The target is the bacterial cytotoxic translational repressor of a toxin-antitoxin stability system.

Target sequence: MAEPAFTRAFQRRTIVVEKIASTTELELLDRTLARIVRDPYLPERFPAFYDPQHPTFLVRTDPFLIEFAVDEEADRITFVSLFYRG

Starting nanobody, numbered sequentially along the chain: QVQLVESGGALVQPGGSLRLSCAASGFTVSNYTMRWYRQAPGKEREWVAGISPFGSSTSYEDSVEGRFTISRDDARNTVYLQMNSLKPEDTAVYYCTKHEGFFGLVKKDDYWGQGTQVTVSS

The two are predicted to dock like this:
Amino acid sequence: MAEPAFTRAFQRRTIVVEKIASTTELELLDRTLARIVRDPYLPERFPAFYDPQHPTFLVRTDPFLIEFAVDEEADRITFVSLFYRG
Amino acid sequence: QVQLVESGGALVQPGGSLRLSCAASGFTVSNYTMRWYRQAPGKEREWVAGISPFGSSTSYEDSVEGRFTISRDDARNTVYLQMNSLKPEDTAVYYCTKHEGFFGLVKKDDYWGQGTQVTVSS
């Protein structure tokens, strides 16, 4: 299991979400991030089309949308963006 | 392999200060919520302090707030607990923890160090 990496954008959004989301929502986020790290090829992921030079994937788990990249050569998962509709 | 090694516990007089260290290996401390717990003889383990991932958001159990400070040094991959104005009721074995999940909200097997003994006595 690879150690995850986090972009600065993801980190900044996480700081905000931790302050405003409910405990139940944060627990859901915590489980979902852990699940992505354990298996980044999970069947509910879908490709993001934000930047074709840097392909990424999305997982939706309302109220969150989580964007991540997989670098198979480096055995690294990078969390790129976190969206919250709460 | 995840390892946590606590150090810095000692015998001190009331009003004294100590700094505990938690040296971590096998993971990056700034990615995770890290917490200190303590356990006095014959009592249940209790939460003392926590520090959130990435930022410097900290939290404390009421009886230690204003006296204890949790911090971390990312370059040394180490978490600290600065303890000031120590009281006899602070006597306990102190443990640092790594939790499954980044916010420490997934209730699953946590990693614990072996603990460091703090004794506050005249």

All structures and binding outcomes here are computed predictions, not laboratory measurements.

The first variant carries F54Y in the binder's CDR2 loop, where the phenylalanine rests against target F6, Q11 and T14. Predicted binding is essentially unchanged, and the starting design remains the current lead. The binder shifts, however, and the tyrosine meets target M1 instead, so a similar outcome conceals a different arrangement.

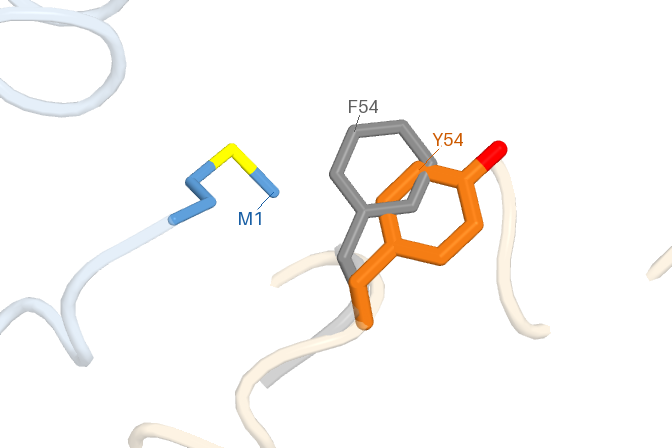
F54Y near target M1, with the old binder laid onto the new pose, the old side chain gray, the new one orange and the target blue. These views use one predicted model apiece and draw its polar contacts as dashes; the text follows the consensus of the predictions, so the two can differ.

G101R replaces a CDR3 glycine that grazes target D30. Next to the current lead, this variant is predicted to bind worse. No reliable pose emerges. Although arginine could pair with aspartate, the loop may need glycine's small size or flexibility.

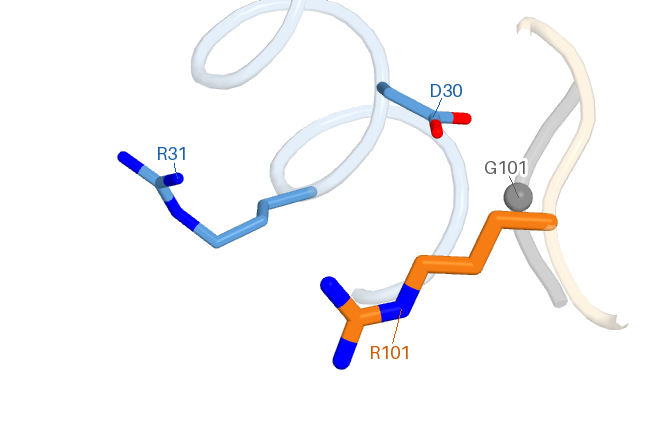
G101R beside target D30 and R31.

F102W enlarges a CDR3 ring that contacts target P4, F6 and L33 while its backbone hydrogen-bonds to D30. With this mutation, the binder is expected to grip more loosely. Its placement becomes uncertain, perhaps because tryptophan is too bulky for this hydrophobic patch.

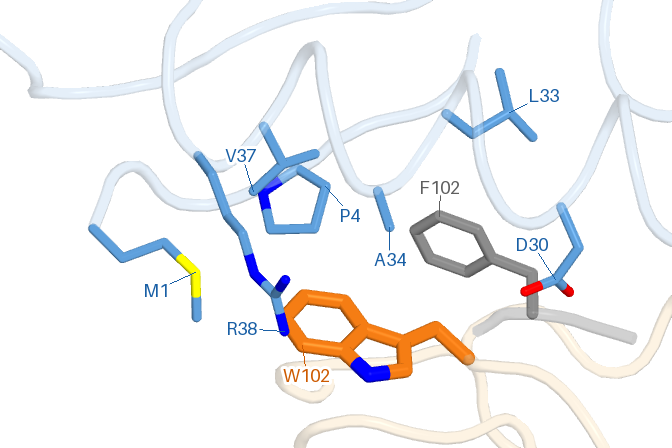
F102W among target P4, D30, L33 and V37.

F27N and L105Q come together. In CDR1, F27 brushes target E3; in CDR3, L105 lies against target L26 and E27 and makes a backbone hydrogen bond to D30. The modeled complex is greatly destabilized, with no dependable pose. Both mutations trade hydrophobic side chains for amides, and either could be responsible.

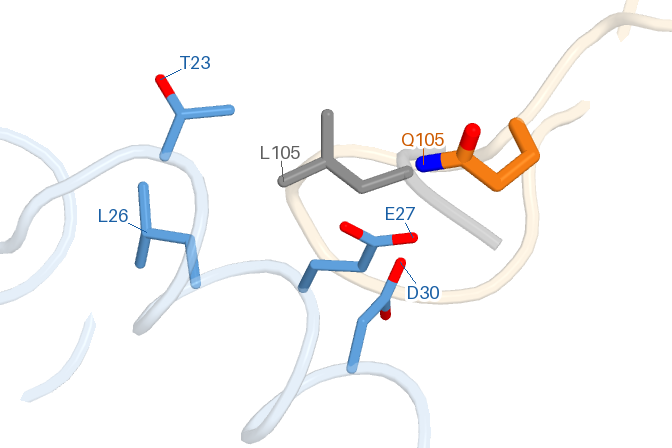
L105Q laid onto the earlier pose, with target T23, L26, E27 and D30.

H99N and V106L both alter CDR3. H99 has no consistent target contact, while V106 leans on target D30 and R31. The prediction is an improvement, and this variant becomes the current lead. N99 still lacks a steady partner, and L106 touches the same residues as valine. Leucine may fill the space better, or asparagine may suit the loop, but their effects cannot be separated.

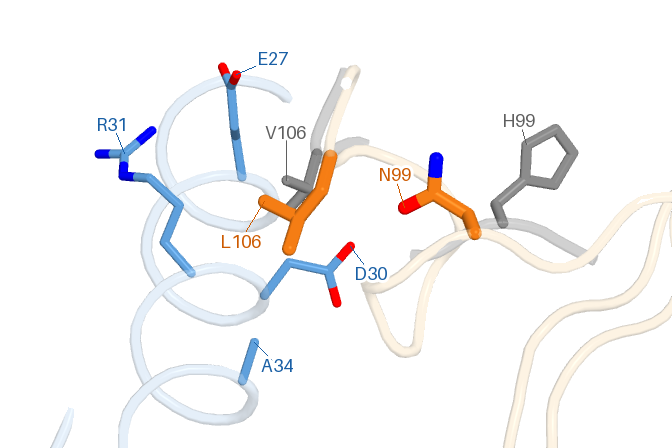
V106L and H99N with target E27, D30, R31 and A34.

F103D changes a CDR3 residue nestled among target T14, E18, L29 and D30, its backbone bonded to D30. Compared with the current lead, predicted binding is far worse, and the binder cannot be placed reliably. Aspartate probably gives up the ring's packing while bringing negative charge near two target acids.

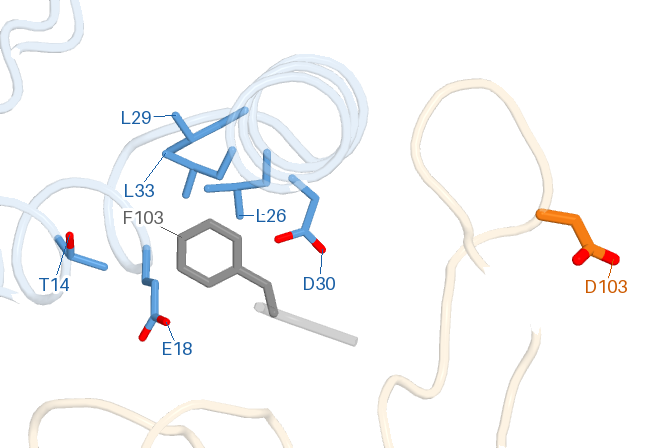
F103D laid onto the earlier pose, with target T14, E18, L29 and D30.

The next variant combines F54Q, at the ring touching target F6, Q11 and T14, with G101Y, at the glycine skimming target D30. The expected grip is far looser, and no trustworthy pose results. Lost aromatic packing, crowding in CDR3 or both could account for this.

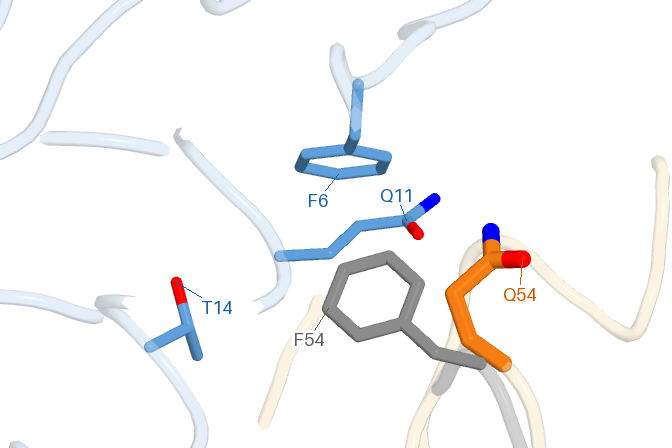
F54Q laid onto the earlier pose, with target F6, Q11 and T14.

S52D alters a CDR2 serine in marginal contact with target E18. When it is modeled, the complex is strongly destabilized. The binding geometry is unresolved, but repulsion between the new aspartate and E18 is a plausible cause.

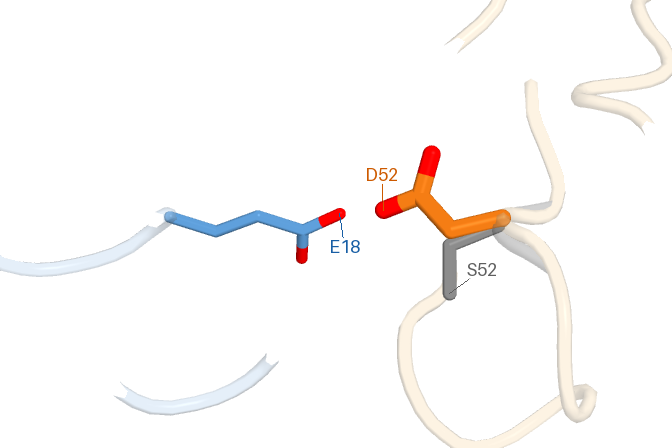
S52D laid onto the earlier pose, beside target E18.

F102V puts a small, branched side chain in place of the CDR3 ring that meets target P4, F6 and L33. The result is a large predicted improvement, making this the current lead. Valine gives up P4 but keeps F6, L33 and the backbone bond to D30. A more compact hydrophobic group may let the loop seat more comfortably, even though it touches less of the target.

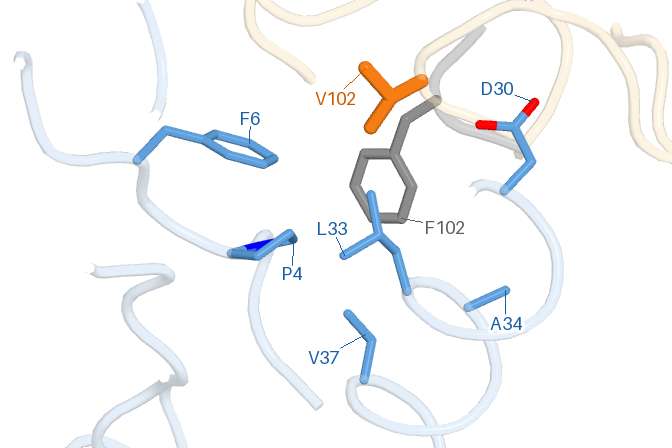
F102V among target P4, F6, D30 and L33.

S30F replaces a CDR1 serine that has no lasting contact with the target. This variant is predicted to bind better than the current lead and takes its place. The ring only brushes target Q11. It may cover a little more surface, but so light a contact does not fully explain the gain.

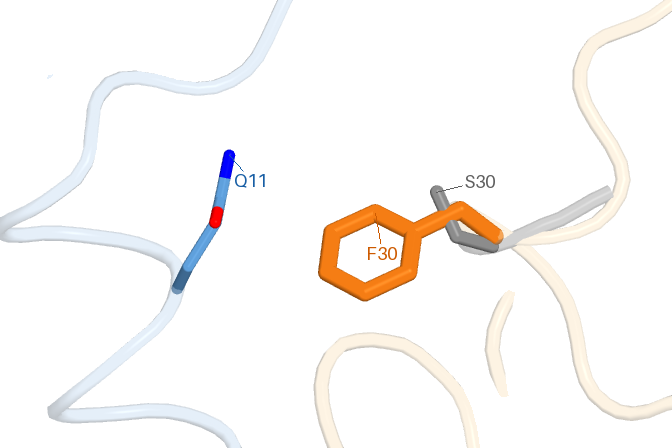
S30F beside target Q11.

V102L lengthens the CDR3 side chain facing target F6 and L33. Once it is made, the binder is expected to grip about as tightly, so valine stays. Leucine keeps both contacts and the backbone bond to target D30, suggesting that this patch accommodates either aliphatic residue more readily than an aromatic one.

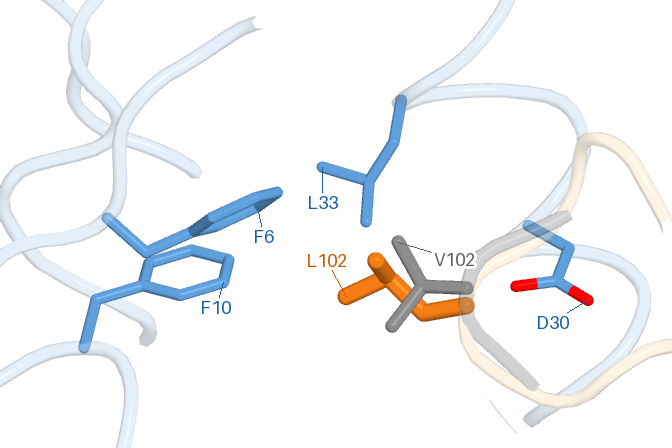
V102L with target F6, F10, D30 and L33.

F30Y adds a hydroxyl to the CDR1 ring that grazes target Q11. The modeled complex is about equally stable, and the current lead keeps phenylalanine. Tyrosine forms a hydrogen bond to Q11, which may merely repay the cost of taking both polar groups away from water.

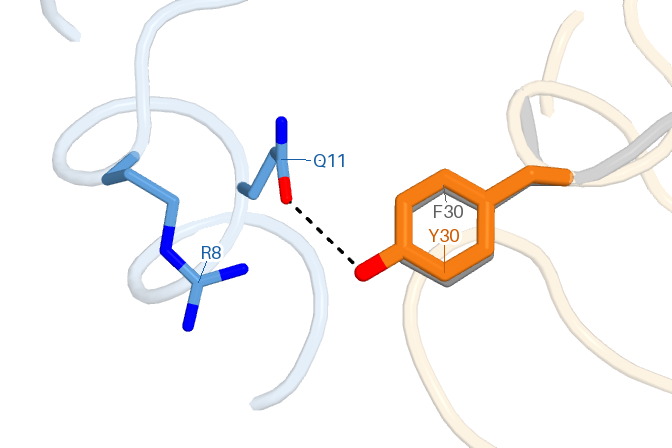
F30Y with target R8 and Q11.

F103R replaces the CDR3 ring that now contacts target T14, E18, L26, L29 and D30. The prediction is a large regression. The binder shifts, and arginine forms a salt bridge with E18 and retains the contacts with D30, but loses T14, L26 and L29. The charge pair apparently cannot make up for the lost hydrophobic packing.

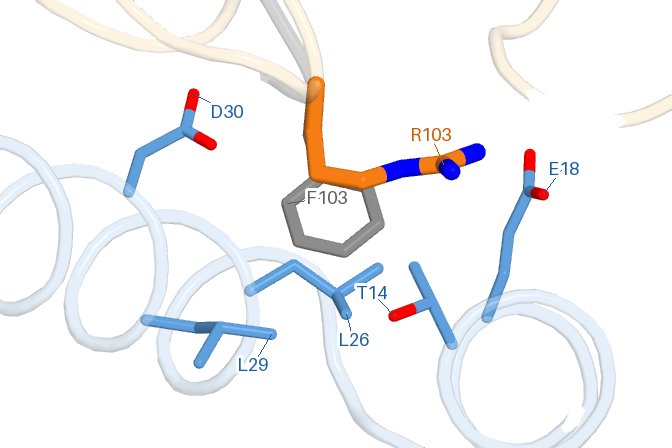
F103R among target T14, E18, L26, L29 and D30.

F54Q is now made alone, at a CDR2 ring that covers target F6, Q11, T14 and I15. Against the current lead, predicted binding is far worse, with no credible pose. This mutation is therefore damaging without G101Y. Since tyrosine is tolerated in the starting design, the position probably needs a broad ring more than phenylalanine specifically.

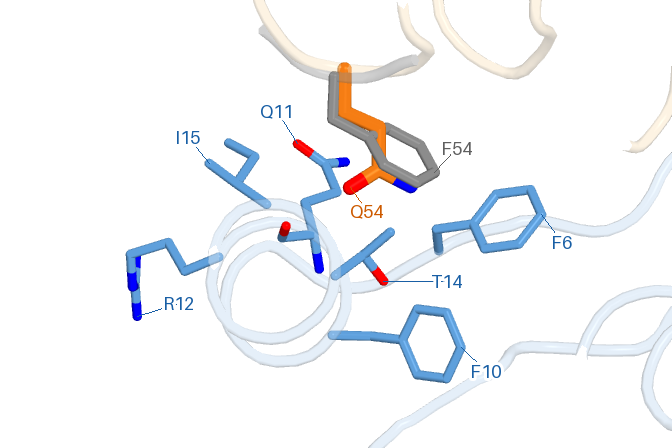
F54Q laid onto the earlier pose, with target F6, Q11, T14 and I15.

F103D returns, this time in the current lead, where the ring sits among target T14, E18, L26, L29 and D30. The binder is again expected to hold far more loosely, and its position is uncertain. Gains elsewhere seem unable to offset an acid in this partly hydrophobic, partly acidic site.

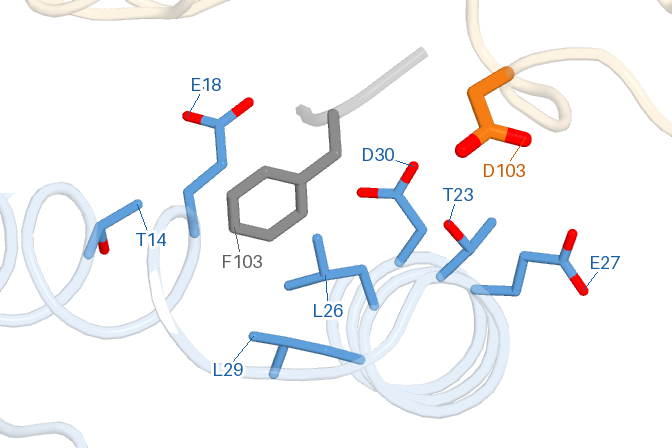
F103D laid onto the earlier pose, with target T14, E18, L26, L29 and D30.

Y32R changes a CDR1 tyrosine that lightly touches target E3 and P4. In the model, the complex is greatly destabilized. Arginine finds no steady partner, and contacts change elsewhere. Binder S56 gains contact with target I15 and a hydrogen bond to E18, binder F103 trades target E18 and L26 for L33, and binder L105 loses target E27. The tyrosine may therefore help position the binding loops.

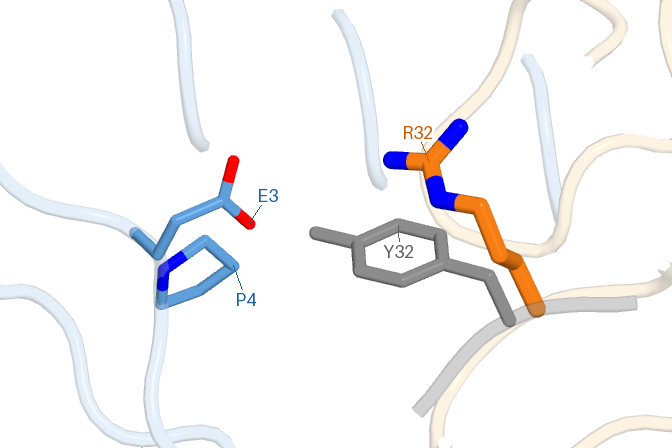
Y32R near target E3 and P4.

G55E gives a side chain to a CDR2 glycine that just reaches target I15. Predicted binding falls far below that of the current lead. Glutamate does settle against I15, so the contacts alone do not explain the loss. The loop may need glycine's backbone freedom, or charge may sit poorly against isoleucine.

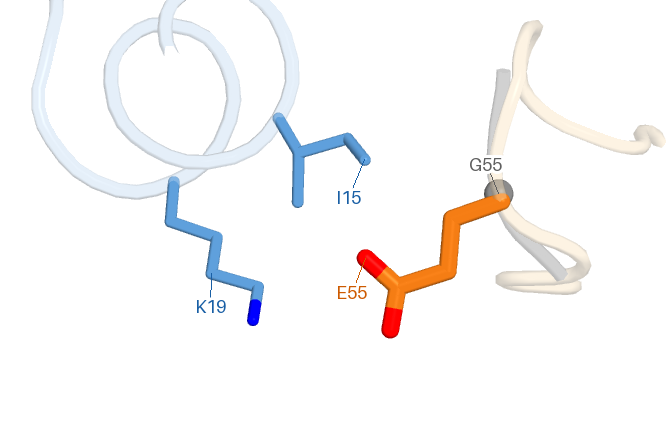
G55E with target I15 and K19.

L105R replaces the CDR3 leucine lying along target T23, L26 and E27. Next to the current lead, this variant is predicted to bind far worse. Arginine keeps L26, E27 and the backbone bond to D30, and also rests against D30, but it loses T23 and forms no salt bridge. Leucine's nonpolar shape probably matters more here than matching the nearby acids.

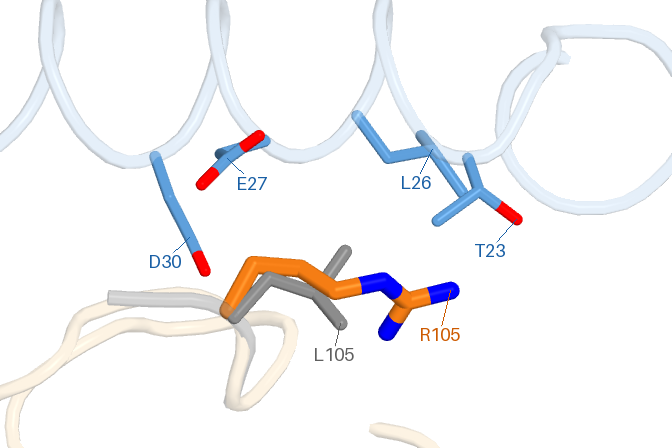
L105R with target T23, L26, E27 and D30.

N31W enlarges a CDR1 residue that sits against target F6. With it in place, the expected grip is far looser. Tryptophan keeps F6 and adds target E3, so lost contact at this position is not the explanation; its bulk may disturb the fit nearby.

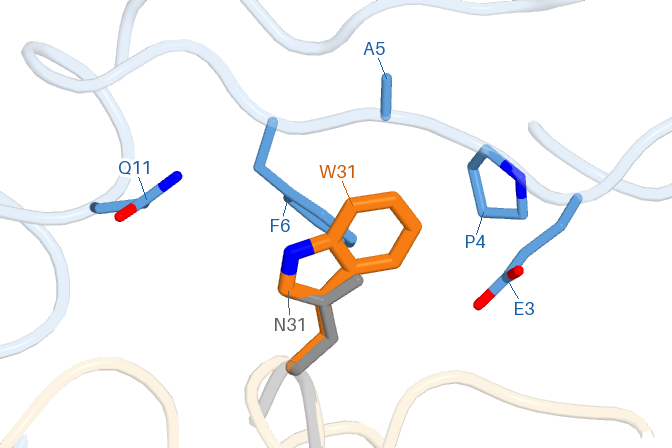
N31W among target E3, P4, A5, F6 and Q11.

The best design overall carries S30F, H99N, F102V and V106L. It has a confidently modeled interface and is predicted to bind far better than the start.

Final sequence: QVQLVESGGALVQPGGSLRLSCAASGFTVFNYTMRWYRQAPGKEREWVAGISPFGSSTSYEDSVEGRFTISRDDARNTVYLQMNSLKPEDTAVYYCTKNEGVFGLLKKDDYWGQGTQVTVSS

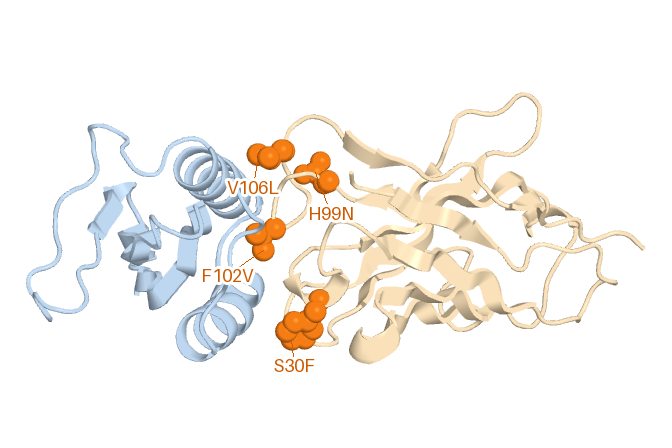
The final complex, with the target pale blue, the binder pale orange and side chains that differ from the start as orange spheres.

The predictions favor a binder that lays hydrophobic CDR3 side chains along the target's helices while the backbone of residues 102 to 105 hydrogen-bonds to target D30. Binder position 102 does best with valine or leucine against target F6 and L33, and 103 with phenylalanine among target T14, E18, L26 and L29. Leucine suits 105, and L106 is favored at least in combination with N99. In CDR2, the predictions favor an aromatic ring at 54, where phenylalanine covers target F6, Q11, T14 and I15. In CDR1, they favor phenylalanine or tyrosine at 30 and keeping N31 and Y32; binder T28, never varied, hydrogen-bonds to target E3.

The changes to avoid in the binder are tryptophan at 31 or 102, glutamine at 54, acids at 52, 55 or 103, and arginine at 32, 101, 103 or 105. Although this face of the target is rich in acidic residues, the predictions favor well-fitted nonpolar side chains and backbone hydrogen bonds over added positive charge.